# A helical minibinder against a metal-binding protein

## The starting complex

The starting design is a helical minibinder of 74 residues, directed at a metal-binding protein from Ectothiorhodospiraceae.

Target sequence: MGQLIATDKDIKVFKTPYCGCCNDWVTYMEQEGFTVEAVDVSQEQLNRLKYHGGLQPGMGSCHTAFIDGYLIEGHVPASDIRRLLDQQPDVAGLAVPGMPVGSPGMEMGDRFDAFDVITFDRSGQSEVFSRHNQN

Starting binder sequence: METIEEKLKKNSKKFNYLLSKYIIYDIYLEKYGNIEGKEEKLIEFLEEQAKKLEDFSDLSIEEIREVYEILKNA

This is the structural model for those sequences.
Amino acid sequence: MGQLIATDKDIKVFKTPYCGCCNDWVTYMEQEGFTVEAVDVSQEQLNRLKYHGGLQPGMGSCHTAFIDGYLIEGHVPASDIRRLLDQQPDVAGLAVPGMPVGSPGMEMGDRFDAFDVITFDRSGQSEVFSRHNQN
Amino acid sequence: METIEEKLKKNSKKFNYLLSKYIIYDIYLEKYGNIEGKEEKLIEFLEEQAKKLEDFSDLSIEEIREVYEILKNA
């Protein structure tokens, strides 16, 4: 086994207790077939998690998740998570900085703002992994 | 020989696994446990978790203590 727990589809989502859009993303991920464990933490604990996870300034979102040893920051589409798990790139994780309107769990009627999913690593490198809602 | 810090940076997925487990157990101990002896409980837990990981299964207890210090300091 070249990875942690092979084929682990359990996703752990760390969030503050009263985060509505975090809960919406959790529901979305469950609908997409993932087993989700949501863990309520303080904002301070969440910030420590983001720091240790290697996120650079400006990459943060309302929640931070882990799956198969990858950090998943924010409202990342399930399709990108599946591609990540399939490709197993040598990165720390994926991020959707902020809370773009129209990203999974941030649906606001008919508004769909463009956003990128980016990779990041602990050396400070980042690359676009996918682009969404490009008009 | 490769340092623990270098090994952790090289193995981001395995470090993230240990980080997530550490945070969950740290929260558990803070909420339900007597904080006396918390450090040793966290080190023992990390050793247990590391043994499940291919590249970390042979770490000495001293190396596990180094991992603990890295995770503790942020």
């Amino acid at each position: 086994m070249g990875q942690l727990i092979a084929t682990d589809k359990d996703i752990k989502v760390f969030k503050t207790p009263y985060c509505g859009c975090c809960n919406d993303w959790v529901t979305y991920m469950e609908q997409e077939g993932f087993t989700v464990e949501a863990v309520d933490v303080s904002q301070e604990q969440l910030n420590r998690l983001k720091y240790h996870g290697g996120l650079q300034p400006g990459m943060g979102s309302c929640h931070t998740a882990f799956i198969d040893g990858y950090l998943i920051e924010g409202h990342v589409p399930a399709s990108d998570i599946r591609r990540l798990l399939d490709q197993q790139p040598d990165v720390a994780g994926l991020a959707v900085p902020g809370m773009p309107v129209g990203s999974p769990g941030m649906e606001m009627g008919d508004r769909f703002d463009a956003f990128d999913v980016i990779t990041f690593d602990r050396s400070g490198q980042s690359e676009v992994f996918s682009r969404h809602n490009q008009n | 020989m490769e340092t623990i810090e270098e090994k952790l940076k090289k193995n981001s997925k395995k470090f993230n696994y240990l980080l997530s487990k550490y945070i969950i157990y740290d929260i558990y101990l803070e909420k339900y446990g007597n904080i006396e002896g918390k450090e040793e409980k966290l080190i023992e837990f990390l050793e247990e978790q590391a043994k499940k990981l291919e590249d970390f299964s042979d770490l000495s207890i001293e190396e596990i203590r180094e991992v603990y210090e890295i995770l503790k300091n942020a």

The binder's second helix lies across the target's strands and loops, from Asp68 and Arg122 at one end, over Phe66 and Phe14, to Val41 at the other. Its fourth helix and C-terminus meet a target helix bearing Arg48, Tyr51 and His52. All structures here are computed, and every effect on binding is inferred from how the modelled interface rates, without measurement. Each round alters the binder and is compared with the working design, the best obtained so far.

## The loop at position 53 and the polar end of helix 2

Round 1 makes L53R in a binder loop, where Leu53 has no steady contact with the target. Predicted binding is essentially unchanged. The arginine finds no lasting partner either, and the change is dropped.

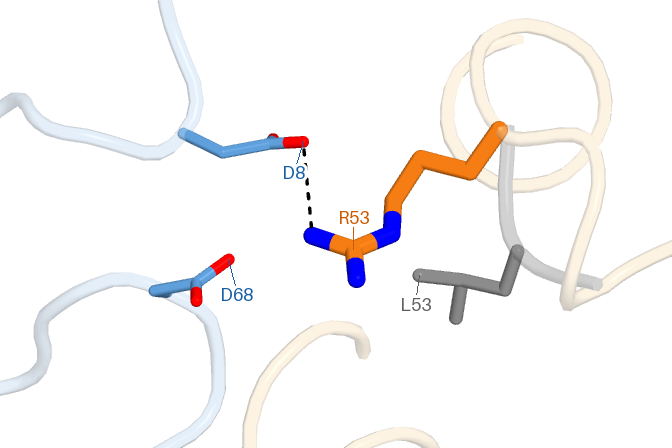
L53R with target Asp8 and Asp68, the old binder laid onto the new pose; in all close-ups the old side chain is gray, the new one orange and target residues blue. Each close-up shows one of several predicted models, with close polar atoms joined by dashes; the description keeps to bonds found in a majority of the models.

Round 2 shortens the same leucine with L53A. The variant ranks about level and is not kept. Ala53 also makes no steady contact, which suggests that this position matters little. Elsewhere, binder Asp26 and Glu30 gain hydrogen bonds to target Gln45, while Ile27 stops packing against it.

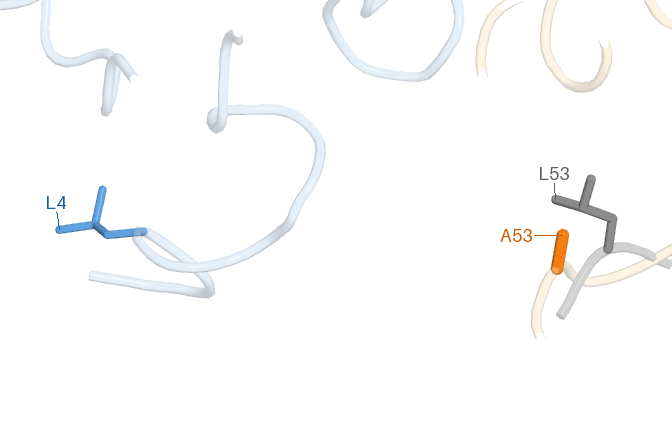
L53A, drawn with target Leu4.

Round 3 introduces N16D in helix 2. Asn16 rests on target Phe66 and hydrogen-bonds to Arg122 and to the backbone of Gly69 and Ala92. By the model, the variant is less likely to bind, so Asn16 stays. No reliable pose emerges. Aspartate lacks the amide's ability to donate hydrogen bonds, which probably makes it a poor partner for backbone carbonyls.

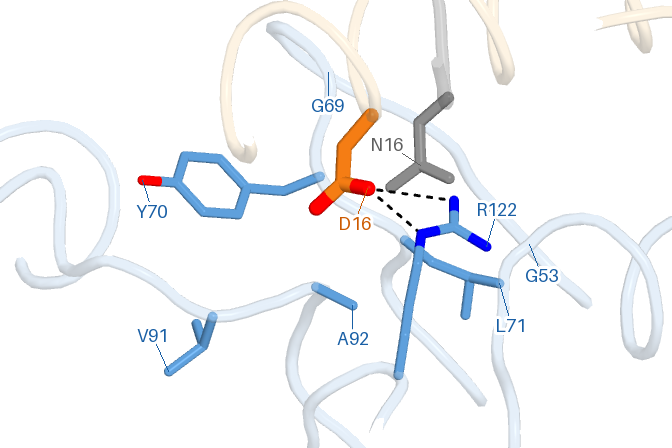
N16D among target residues including Gly69, Ala92 and Arg122.

## The flanks and the face of helix 2

Round 4 pairs K9Y in helix 1 with A74P at the C-terminus. Lys9 has no steady partner, while Ala74 lies against target Tyr51 and His52. Predicted binding is greatly improved, and this becomes the working design. Tyr9 packs on target Arg122. Pro74 touches Tyr51 and makes a backbone hydrogen bond to Arg48, and binder Asn73 gains one to His52. An aromatic ring suits arginine's flat guanidinium group, and proline may steady the tail, but the two contributions cannot be separated.

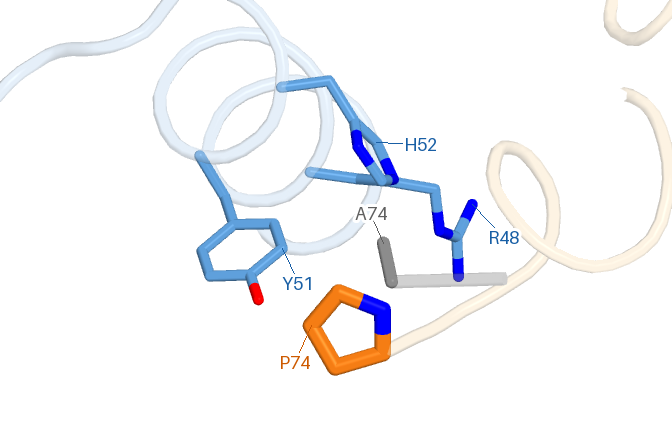
A74P beside target Arg48, Tyr51 and His52.

Round 5 combines K13I and I23N in helix 2. Lys13 forms a salt bridge with target Asp68, hydrogen-bonds to its backbone and to Gln88, and lies along Gly69 and Tyr70. Ile23 packs on target Phe14 and Leu49. The pair ranks far lower and is discarded. The model cannot place this binder with confidence. Losing the salt bridge or putting an amide on a hydrophobic patch could each be responsible.

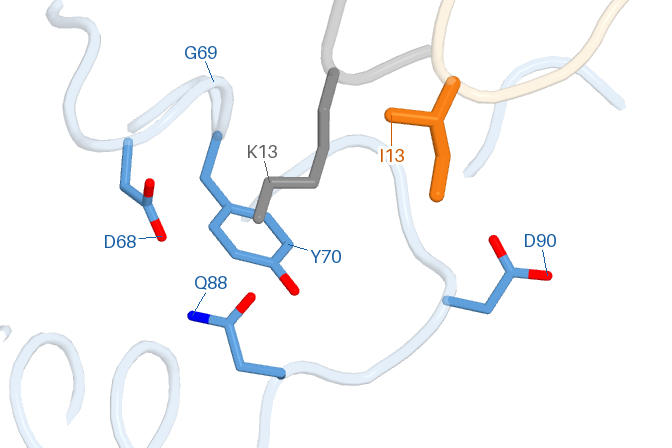
K13I laid onto the earlier design's pose, with target Asp68, Gly69, Tyr70 and Gln88.

Round 6 makes I24K, replacing a helix 2 residue that packs on target Lys12 and Phe14. The ranking hardly moves, and Ile24 is retained. Lys24 forms a salt bridge with target Glu37 but loses Phe14, and both it and binder Lys21 sit near the like charge of target Lys12. Gains and costs may cancel.

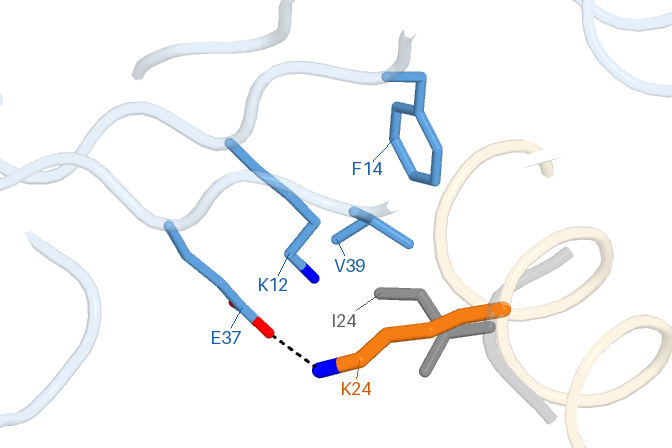
I24K with target Lys12, Phe14, Glu37 and Val39.

Round 7 joins F15W in helix 2 to L71S in helix 4. Phe15 packs on target Arg122, and Leu71 meets target His52 through both packing and a backbone hydrogen bond. The result is a much poorer predicted binder and is set aside. Trp15 has no steady contact, Ser71 only grazes His52, and binder Ser12 and Asn16 lose their hydrogen bonds to Arg122. Contacts thin out at both sites, so neither change can be blamed alone.

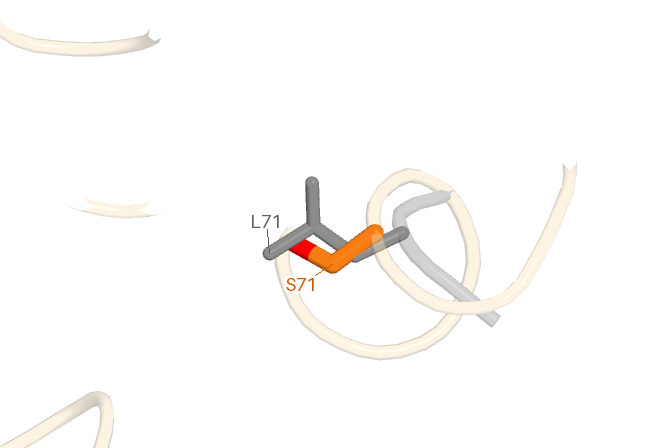
L71S, with the old binder laid onto the new pose and no target residue near enough to draw.

## Along the target helix

Round 8 lengthens a helix 2 side chain with D26E, where Asp26 only brushes target Gln45. The variant is more likely to bind, by the model, and is carried forward. Glu26 hydrogen-bonds to Gln45 and forms a salt bridge with target Arg48, so the extra methylene seems to bring the carboxylate within reach. Binder Leu71 also gains a backbone hydrogen bond to Arg48, while Ile27 leaves Gln45.

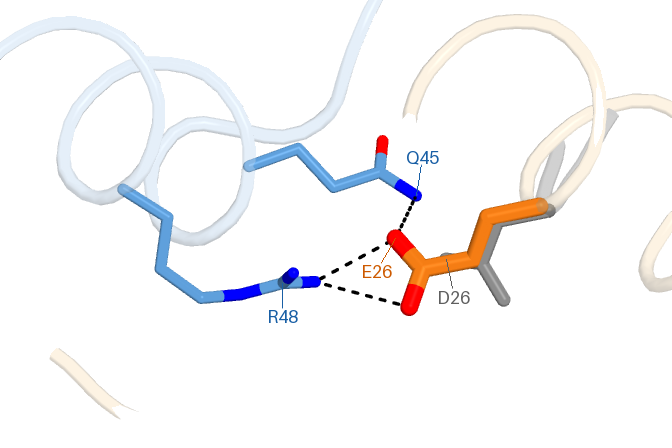
D26E with target Gln45 and Arg48.

Round 9 makes L71F. Binder Leu71 now packs on target His52 as well as bonding to Arg48 through the backbone. Predicted binding is reduced, and leucine stays. Phe71 keeps the backbone bond but not the packing on His52, which binder Phe15 now touches. The rigid ring may fit this spot less well.

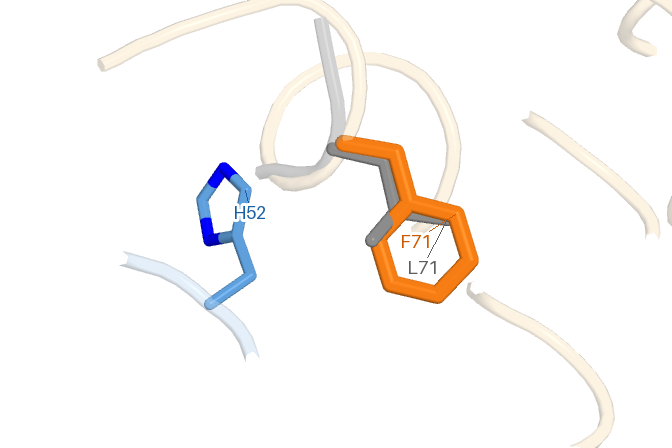
L71F beside target His52.

Round 10 trims a helix 2 residue with I27V, where Ile27 packs on target Val41. This variant ranks higher and takes over as the working design. Val27 still meets Val41, and binder Ile24 now reaches target Val39. The smaller side chain may let the helix settle closer, although the contacts change only modestly.

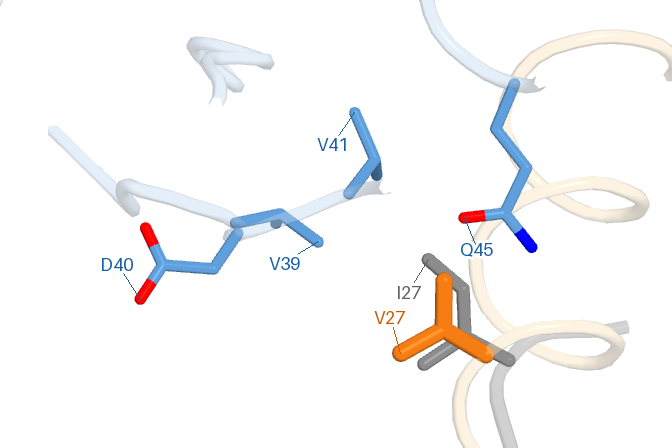
I27V with target Val39, Asp40, Val41 and Gln45.

Round 11 combines L19I in helix 2 with L71F. Leu19 packs on target Leu49 and His52, and Leu71 also rests on His52. Predicted binding stays about the same, so neither change is adopted. Ile19 keeps its predecessor's partners, whereas Phe71 again loses the His52 packing. The contacts do not explain why the pair carries no clear cost.

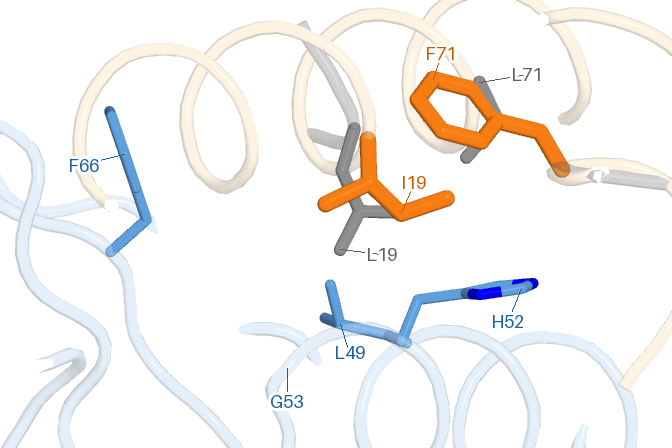
L19I and L71F with target Leu49, His52, Gly53 and Phe66.

## Helix 2, the C-terminal region and the outer surface

Round 12 brings together K13R and P74M. Lys13 engages target Asp68, Gly69, Tyr70 and Gln88, while Pro74 by now only skims Arg48, Tyr51 and His52. The variant is a comparable predicted binder and is not taken up. Arg13 keeps the salt bridge but loses Gln88, and Met74 packs on target Asn47, Arg48 and Tyr51. Preserving the positive charge may be what makes the swap at position 13 tolerable.

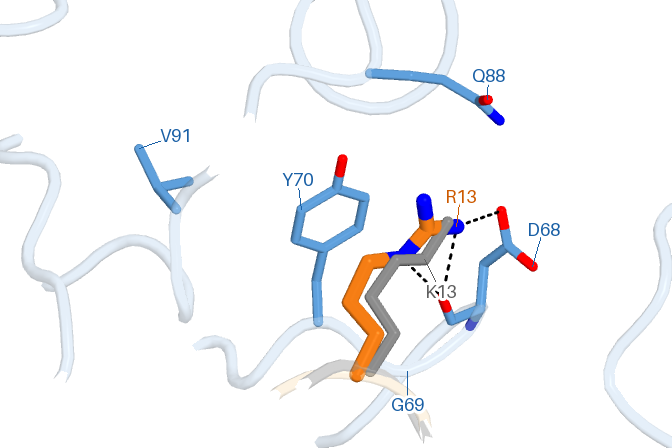
K13R with target Asp68, Gly69, Tyr70 and Gln88.

Round 13 applies S12L and I23E in helix 2. Binder Ser12 hydrogen-bonds to target Arg122, and Ile23 sits on Phe14 and Leu49. Predicted binding falls sharply, and both changes are dropped. No trustworthy pose is found. Leucine cannot replace the serine's hydroxyl, and glutamate would put a charge on a nonpolar surface. As in round 5, a polar residue at position 23 accompanies a large loss, but its own share is unknown.

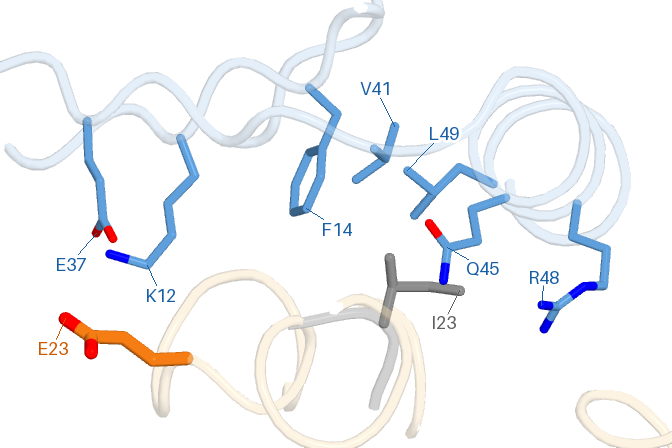
I23E laid onto the earlier design's pose, with target residues including Phe14 and Leu49.

Round 14 repeats L71F alone, now alongside Val27, again replacing the leucine that rests on target His52. It ranks lower and is rejected. The backbone bond to Arg48 survives without the His52 packing, and binder Asn16 and Ile24 lose their packing on target Gly69 and Val39, respectively. The ring may slightly disturb how the whole binder sits.

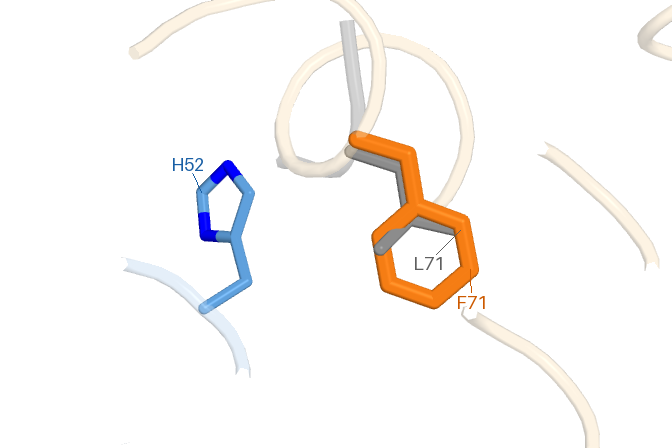
L71F in the Val27 background, with target His52.

Round 15 makes L71N, exchanging the same His52-packing leucine for an amide of similar size. By the model, this variant is far less likely to bind, and Leu71 remains. Asn71 holds the backbone bond to Arg48 but no longer packs on His52, and a new contact between Pro74 and target Tyr51 does not compensate. Hydrophobicity and shape both appear to matter here, perhaps also for the binder's own fold.

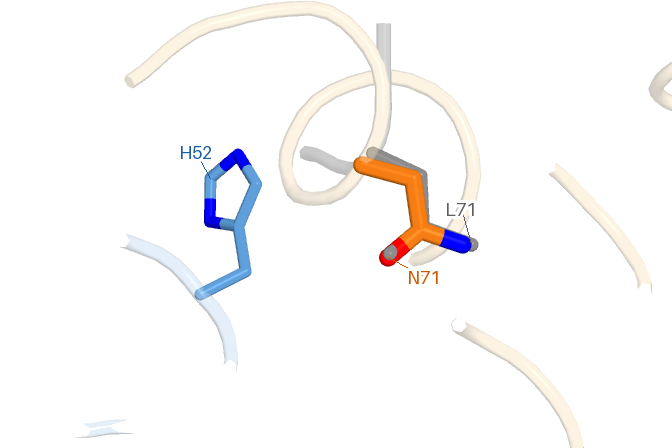
L71N beside target His52.

Round 16 pairs Y28E in helix 2 with D58N in a loop, where neither original residue steadily touches the target. Predicted binding is effectively unaltered, and the working design stands. The replacements also lack steady contacts, which probably accounts for the indifference.

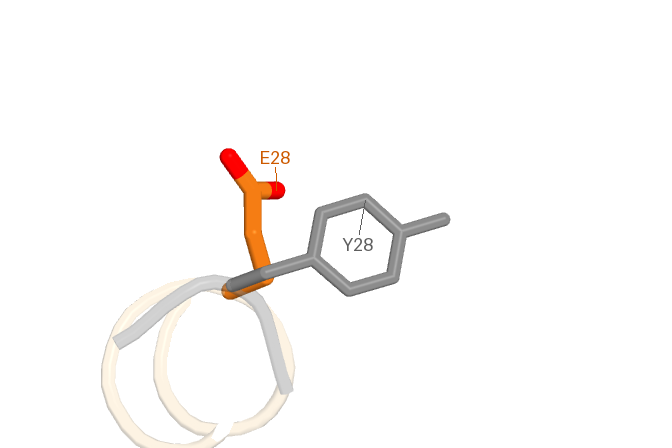
Y28E, with no target residue close enough to be shown.

## The interface as a whole

The best design is that of round 10, carrying K9Y, D26E, I27V and A74P. It ranks far above the start, and its interface is predicted with confidence.

Final binder sequence: METIEEKLYKNSKKFNYLLSKYIIYEVYLEKYGNIEGKEEKLIEFLEEQAKKLEDFSDLSIEEIREVYEILKNP

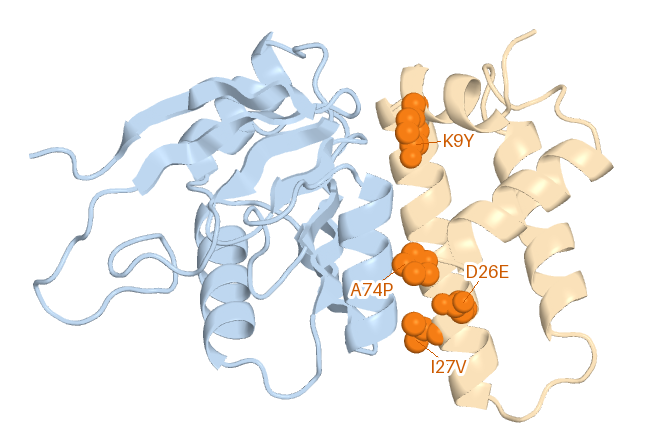
The final complex, with the target pale blue, the binder pale orange and side chains that differ from the start as orange spheres.

The predictions favor a helix with a nonpolar middle and polar contacts on either side. In the middle, binder positions 19 and 23 suit aliphatic side chains over target Phe14, Leu49 and His52, and valine is preferred to isoleucine at position 27 against Val41. At one end, the favored design has a neutral amide at position 16 and a positive charge at 13 facing target Asp68, while binder Tyr9, Ser12 and Phe15 surround Arg122. The evidence for positions 9, 12, 13, 15, 19 and 23 comes only from paired changes, as does that for Pro74.

Along the target helix, the model prefers glutamate at binder position 26, long enough to reach Gln45 and Arg48, and leucine at 71 against His52. It disfavors aspartate at 16, asparagine or phenylalanine at 71 and, less certainly, polar residues at 23. The changes tried at positions 24, 28, 53 and 58 offer no predicted benefit.